# Fitting a nanobody to an Arm DNA-binding domain

The target is an Arm DNA-binding domain-containing protein from Bacteroidaceae, and the sequence used here may be just one domain of it. The site lies where a helix meets strands and an adjoining loop, with hydrophobic side chains, polar groups and backbone atoms all on offer.

Target sequence: MKTNRSTFSILFYPNTSKIKKSGACPIVGRITVDGKNTTFSTGLEIMPDDWDNQTGTAKGQSKESVTINKQIEKLRNEISSHYNNMVQ

Starting nanobody: QVQLQESGGGLEQAGDSLRLSCAASGLTLGLPVAGWFRQAPGKEREFVAYIDLDDGSTYYTNSVKGRFTISRDNAKNTVYLQMNSLKPEDTAVYYCARGYPLGDLRRELSYKYWGQGTQVTVSS

Structure prediction before any mutation:
């Protein structure tokens, strides 16, 4: 007997289509469930050159980069936990 | 931690209007959905309305369409429920909730954080 599995992922990225006058881009979260995407604003922003697309994190060890990465990881954990509670 | 505080409840007469507020405090990062639910005495809590705080889109349960309006003020991190043409059947404790854009947003399980509730009583 085959079982069907729900798929779930979260990606964070700077939205370079919305560059502010400062040069910063808002960081967007994208939730994908079974191939369907929903995006949301994180309320965080970053200079595009400070973002690492391969790891999906802020580059370097500055206070700003460390803070952004901590906030993104906290948000990833909270959303993942909520999803797991909903699907049990 | 996110904390939600409802206000604006009270005693009204049928046909009157009332505006509820839900102020959020704490880190609300990534919680783009806000909803209102209500629980009448002896009944289960039911969905009233939700709003997507990013794009402003809204959805209402059938019994309140045309009478209630959900709205937001993102600068104040506050969500509102304007309740017009009140009926005695609207009597309930009203709860605000915030959640992620996951699942059916008419369900309580889709919401992570909840307020303590505010009483609305409508007399005939």
């Amino acid at each position: 007997m085959k079982t069907n599995r729900s798929t779930f992922s979260i990606l964070f990225y700077p939205n370079t289509s919305k560059i502010k006058k400062s040069g910063a881009c808002p960081i967007v979260g994208r939730i994908t469930v079974d191939g369907k995407n929903t995006t949301f604003s994180t309320g965080l922003e970053i200079m595009p050159d400070d973002w690492d697309n391969q790891t999906g994190t802020a580059k370097g060890q500055s206070k700003e980069s460390v803070t952004i990465n901590k906030q993104i990881e906290k948000l990833r954990n909270e959303i993942s936990s909520h999803y797991n509670n909903m699907v049990q | 931690q996110v904390q939600l505080q409802e206000s604006g409840g009270g005693l009204e007469q049928a046909g009157d209007s009332l505006r509820l507020s839900c102020a959020a405090s704490g880190l609300t990062l990534g919680l783009p959905v806000a909803g209102w639910f209500r629980q009448a005495p002896g009944k289960e809590r039911e969905f009233v309305a939700y709003i997507d705080l990013d794009d402003g889109s809204t959805y209402y349960t059938n019994s309140v369409k045309g009478r209630f309006t959900i709205s937001r003020d993102n600068a104040k991190n506050t969500v509102y429920l304007q309740m017009n043409s009140l009926k005695p059947e609207d009597t309930a404790v009203y709860y605000c909730a915030r959640g992620y854009p996951l699942g059916d947003l008419r369900r309580e399980l889709s919401y992570k954080y909840w307020g303590q509730g505010t009483q609305v009583t409508v007399s005939s």

Numbering runs sequentially along each chain, with no antibody scheme. Every structure and binding outcome below is computed, and none is measured.

At the start, the nanobody's CDR1 lies against the target's F40 and the loop around T42, CDR2 reaches S41, and CDR3 spans strand and helix. Each step modifies the best nanobody so far, called the parent sequence, and is compared with it.

## Step 1: Positions 54 and 102

The replacements are D to Y at position 54 in CDR2 and L to W at position 102 in CDR3. Together they are predicted to diminish binding sharply.

In the parent sequence, D54 hydrogen bonds to the backbone of the target's S41, while L102 rests against the target's I31, Y83 and M86. The variant has no reliable pose, so its contacts are unknown. Either large ring could be a poor fit. Neither is kept.

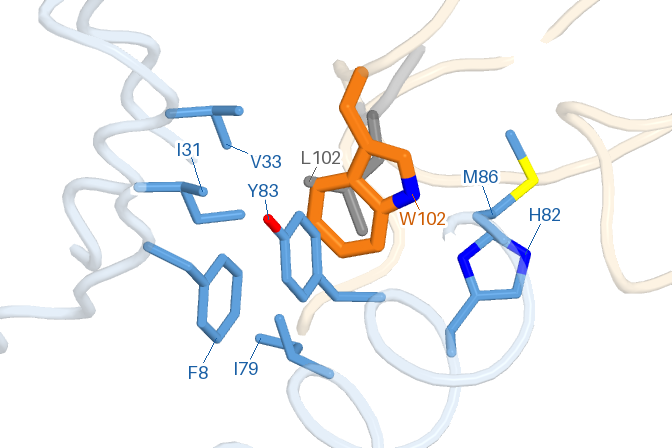
L to W at position 102 near the target's I31, Y83 and M86, with the old side chain gray, the new one orange and target residues blue. Each close-up shows one of several predicted models, with close polar atoms joined by dashes; the description keeps to bonds found in a majority of the models.

## Step 2: Position 101

Changing P to Y at position 101 in CDR3 is expected to hurt binding.

The compact proline sits against the target's I31, T38 and F40. With tyrosine, the nanobody cannot be placed with confidence. A plausible reading is that this spot has little room for a ring that projects so far. Proline stays.

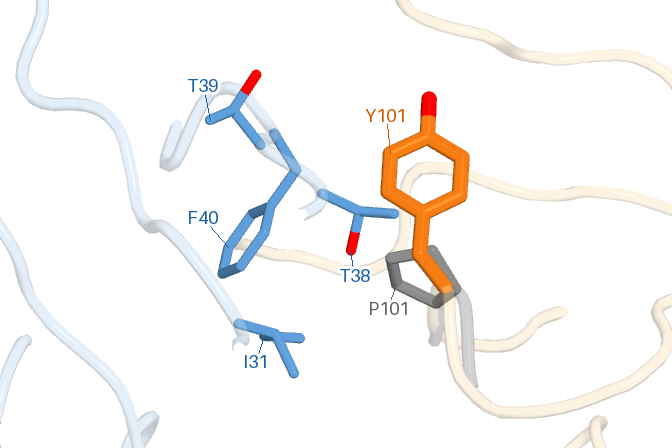
P to Y at position 101, with the target's I31, T38 and F40.

## Step 3: Positions 100 and 101

This step pairs Y to F at position 100 with P to G at position 101. The combination is expected to hurt badly.

The binder's Y100 lies against the target's I79 and H82 and hydrogen bonds to E78. Phenylalanine lacks the hydroxyl, while glycine gives up proline's packing surface and rigidity. No trustworthy pose emerges to show which loss matters, and the parent sequence is unchanged.

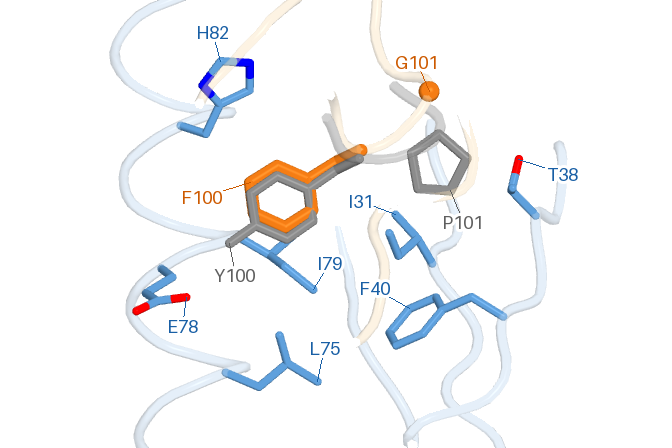
Y to F at position 100 and P to G at position 101, with the target's T38, F40, E78 and H82.

## Step 4: Positions 101 and 103

Here CDR3 receives P to W at position 101 and G to W at position 103. Binding is predicted to diminish greatly.

The binder's P101 already touches the target's strands, whereas G103 only grazes the target's M86. Two tryptophans add a lot of bulk to a short stretch of loop. Crowding is a reasonable guess, though the pose is too uncertain to confirm it. Both are dropped.

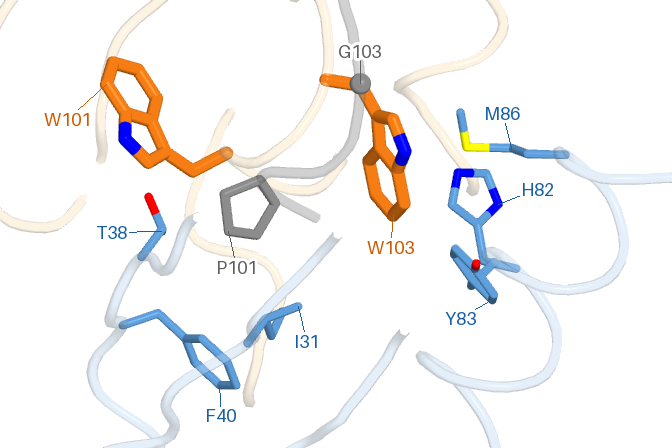
P to W at position 101 and G to W at position 103, with the target's I31, F40 and M86.

## Step 5: Positions 32 and 100

Combining P to I at position 32 in CDR1 with Y to R at position 100 is predicted to diminish binding by a wide margin.

The binder's P32 normally leans on the target's F40. Arginine at 100 could in principle pair with the target's E78, but it trades an aromatic ring for a charge beside the hydrophobic I79. No dependable pose results, so the cause stays open and the parent sequence stands.

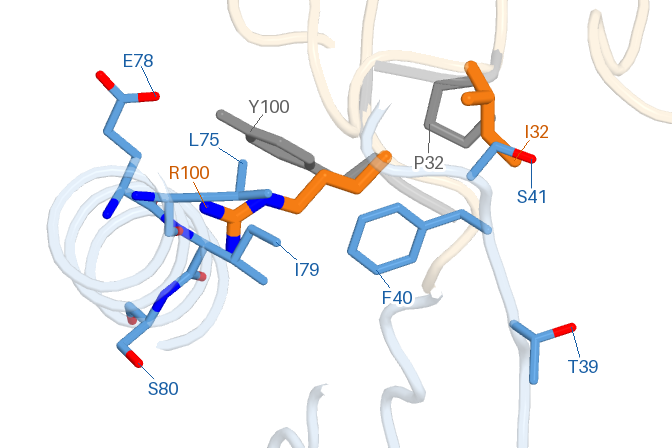
Y to R at position 100 and P to I at position 32, laid onto the earlier design's pose, with the target's F40, E78 and I79.

## Step 6: Positions 29 and 100

The replacements are L to F at position 29 in CDR1 and Y to W at position 100. They are predicted to boost binding greatly.

F29 keeps leucine's contacts with the target's T42, L44 and Q71, leaves G43 and reaches L75. W100 gives up the hydrogen bond to E78 but lies along the target's L75, E78, I79 and H82. The binder's K112 also comes to rest against H82.

Both new rings meet L75, suggesting that broader coverage of the helix outweighs the lost hydrogen bond. The credit cannot be divided, and both enter the parent sequence.

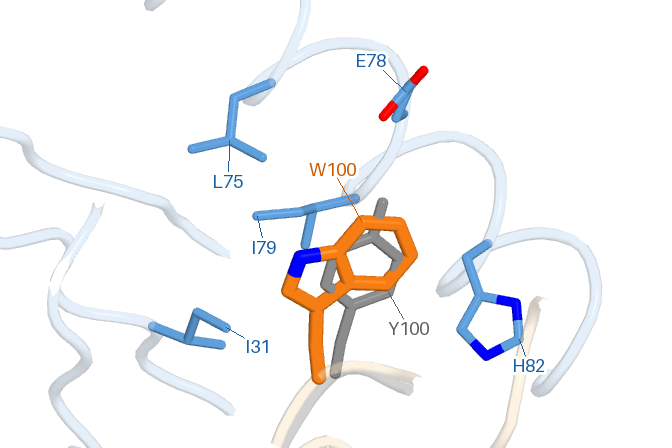
Y to W at position 100, with the target's L75, E78, I79 and H82.

## Step 7: Positions 101 and 102

Next come P to G at position 101 and L to I at position 102, a pair that is expected to help.

G101 merely brushes the target's T38, where proline had pressed against both I31 and T38. I102 retains the target's I31, Y83 and M86 and adds V33 and H82, while W100 now reaches I31. Elsewhere, the backbone hydrogen bond from the binder's G30 moves from the target's T42 to S41. The binder's F29 leaves Q71, and D54 loses its bond to S41.

Glycine may let the loop settle so that its neighbors fit more closely. It also appeared in step 3 with the opposite outcome, so its value probably depends on those neighbors. Both replacements carry forward.

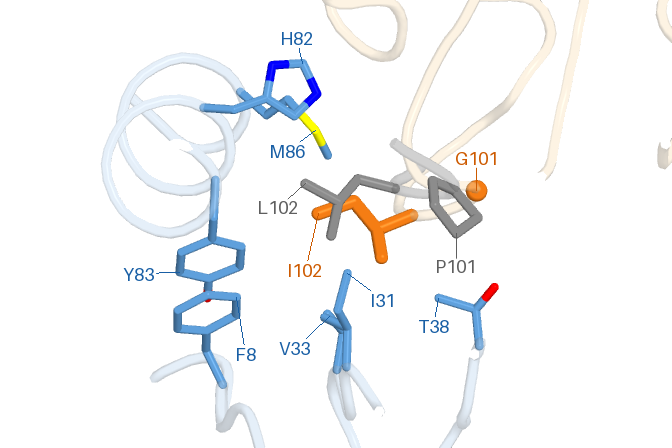
L to I at position 102 and P to G at position 101, with the target's I31, V33, T38, Y83 and M86.

## Step 8: Position 30

On its own, G to S at position 30 in CDR1 is predicted to boost binding.

The backbone-to-backbone hydrogen bond with the target's S41 remains. Serine adds a side-chain hydrogen bond to that residue's backbone and nestles against it, and the binder's L109 gains contact with the target's M86. A short hydroxyl side chain seems well suited to a backbone partner this close. S30 joins the parent sequence.

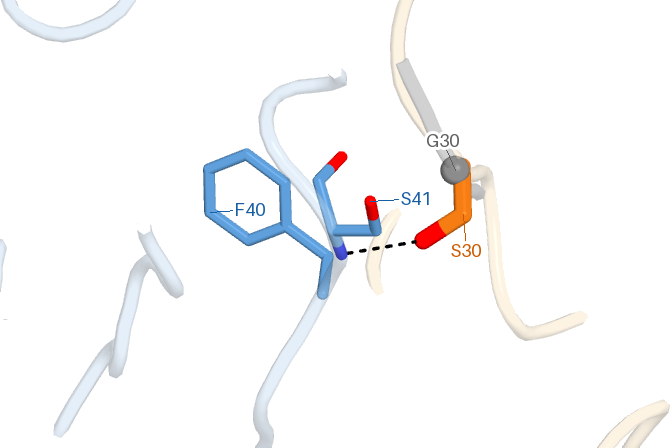
G to S at position 30, with the target's F40 and S41.

## Step 9: Position 103

Replacing G with F at position 103 in CDR3 is expected to hurt considerably.

Where glycine hardly met the target, phenylalanine touches V33, Y83, M86 and V87. However, the binder's I102 loses the target's H82 and Y83, and R107 loses a hydrogen bond to the backbone of the target's M86. The ring appears to win its contacts by displacing more useful ones. Glycine stays.

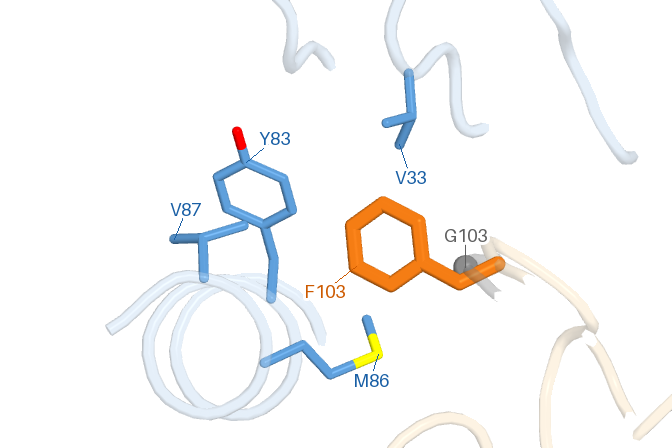
G to F at position 103, with the target's V33, Y83, M86 and V87.

## Step 10: Positions 28 and 29

CDR1 takes T to Y at position 28 and F to Y at position 29. The pair is predicted to diminish binding.

Y28, like the threonine, only skims the target's T42 and G43. Y29 keeps the packing against T42 and L75 and adds a hydrogen bond to the target's E78. These contacts don't explain the decline, but they show that an extra hydrogen bond is no guarantee of improvement. Neither tyrosine is retained.

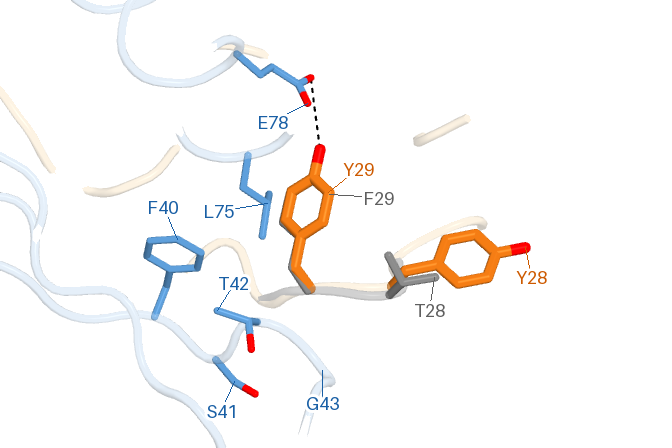
F to Y at position 29 and T to Y at position 28, with the target's T42, G43, L75 and E78.

## Step 11: Positions 30 and 101

With S to D at position 30 and G to Y at position 101, binding is predicted to diminish steeply.

D30 keeps the backbone pairing with the target's S41 but loses the side-chain hydrogen bond, as a carboxylate cannot stand in for serine as a donor. Y101 presses on the target's T38. Meanwhile W100 loses a backbone hydrogen bond to T38, and I102 slips off the target's V33 and H82. Either replacement may contribute, and both are discarded.

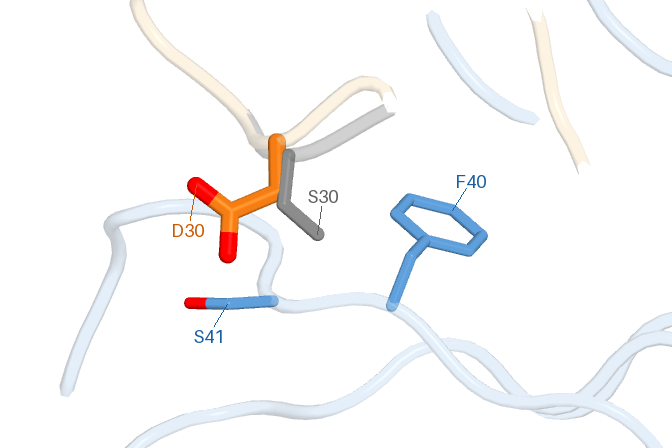
S to D at position 30, with the target's F40 and S41.

## Step 12: Position 54

A lone change of D to L at position 54 in CDR2 is expected to hurt.

By now the aspartate only brushes the target's T39, and leucine finds no lasting partner. The binder's I102 also loses the target's Y83. The local contacts offer little explanation, though leucine may be poorly suited to a spot with nothing to pack against. D54 remains.

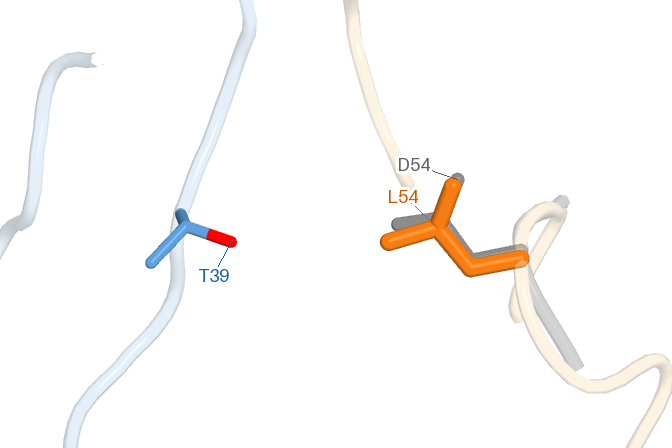
D to L at position 54, with the target's T39.

## Step 13: Positions 100 and 102

W to Y at position 100 and I to L at position 102 restore the starting residues. This is expected to hurt a great deal.

In the parent sequence, W100 covers the target's I31, F40, E78, I79 and H82, and its backbone bonds to T38. Tyrosine holds only I31 and I79. L102 keeps I31 and M86 but loses V33, H82 and Y83, and the binder's S30 no longer packs against S41. Similar chemistry apparently cannot substitute for shape here. W100 and I102 stay, though their separate shares are unknown.

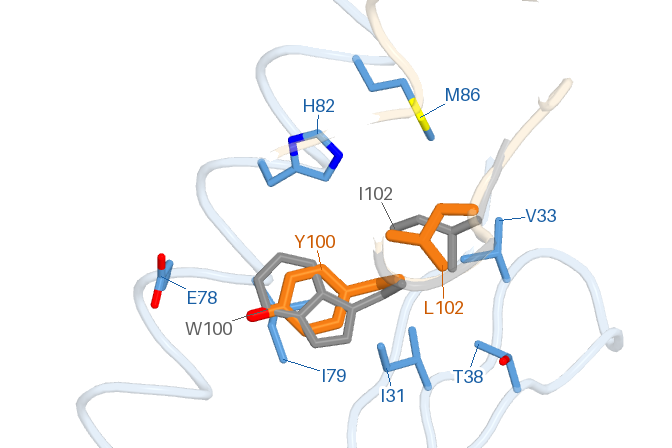
W to Y at position 100 and I to L at position 102, with the target's I31, V33, I79, H82 and M86.

## Step 14: Positions 100 and 101

This variant has W to V at position 100 and G to H at position 101, which together are predicted to diminish binding severely.

Valine is far too short to span strand and helix as tryptophan does, and histidine puts a ring beside the target's T38. Either might disrupt the fit, but there is no credible pose to inspect. The parent sequence is retained.

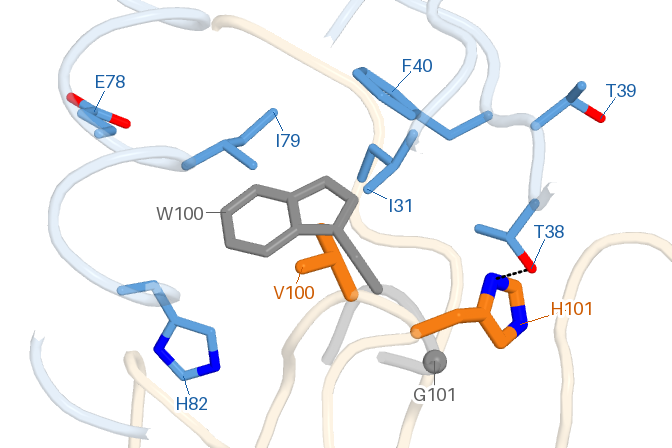
W to V at position 100 and G to H at position 101, with the target's I31, T38, F40 and H82.

## Step 15: Positions 32 and 113

The replacements are P to N at position 32 in CDR1 and Y to R at position 113 in CDR3. They are expected to hurt substantially.

Proline was only lightly touching the target's T39 and F40. N32 hydrogen bonds to T38 and the backbone of T39, and rests on F40. CDR1 seems to shift in exchange: F29 gains the target's G43 but loses L75, and S30 gains F40 but loses its side-chain hold on S41. R113 makes no stable contact, despite its opposite charge to the target's E78, which Y113 had hydrogen bonded. Neither replacement is adopted.

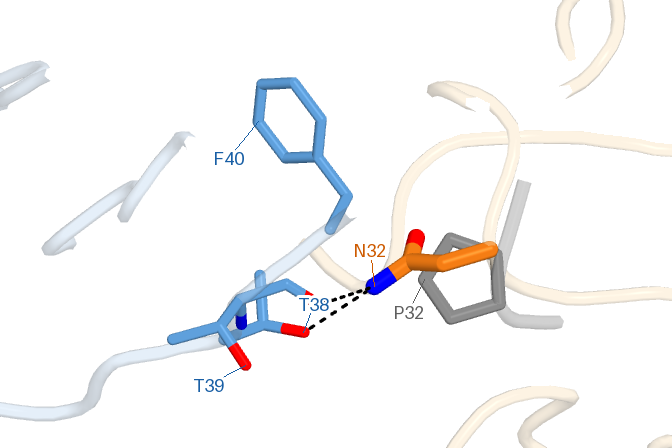
P to N at position 32, with the target's T38, T39 and F40.

## Step 16: Position 30

Changing S to Q at position 30 is predicted to diminish binding strongly.

Glutamine keeps the backbone pairing and packing with the target's S41 but loses the side-chain hydrogen bond. It can donate such a bond, so its length is the likelier problem. The binder's P32 now meets the target's T38, whose backbone hydrogen bond partner switches from W100 to G101. The binder's R107 and L109 both lose the target's M86. Serine stays.

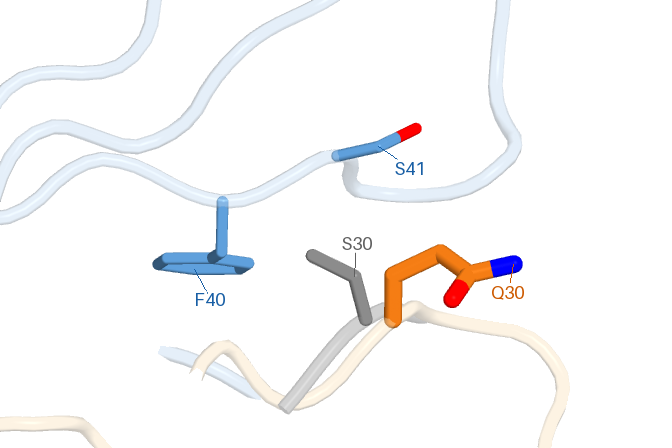
S to Q at position 30, with the target's F40 and S41.

## What the predictions favor

The best design is the one from step 8, carrying F29, S30, W100, G101 and I102. It is predicted to bind far better than the starting nanobody, with a confidently modelled interface.

Final nanobody: QVQLQESGGGLEQAGDSLRLSCAASGLTFSLPVAGWFRQAPGKEREFVAYIDLDDGSTYYTNSVKGRFTISRDNAKNTVYLQMNSLKPEDTAVYYCARGWGIGDLRRELSYKYWGQGTQVTVSS

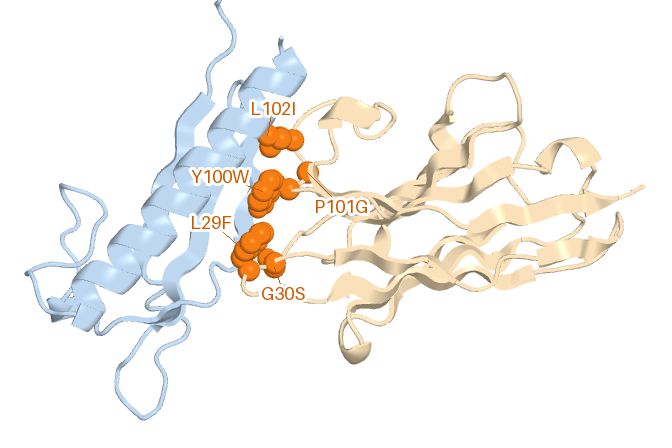
The whole final complex, with the target pale blue, the binder pale orange and side chains that differ from the start as orange spheres.

The predictions favor hydrophobic side chains shaped to the surface between the target's strands and helix. Binder position 100 suits tryptophan, which bridges the target's I31 and F40 to E78, I79 and H82. Position 102 suits isoleucine, against I31, V33, H82, Y83 and M86, and position 29 suits phenylalanine, against T42 and L75. These preferences come from paired replacements. The directly isolated gain is serine at position 30, a short donor next to the backbone of the target's S41.

The rest of CDR3 supports this core: R107 and L109 engage the target's M86, S110 and K112 engage H82, and Y113 hydrogen bonds to E78.

The predictions argue against bulky rings at 101 and 103, where glycine serves in the best design, and against a longer side chain at 30 or leucine at 54. Above all, they disfavor new contacts that come at the cost of the packing around 100 and 102 or the hold on the target's S41.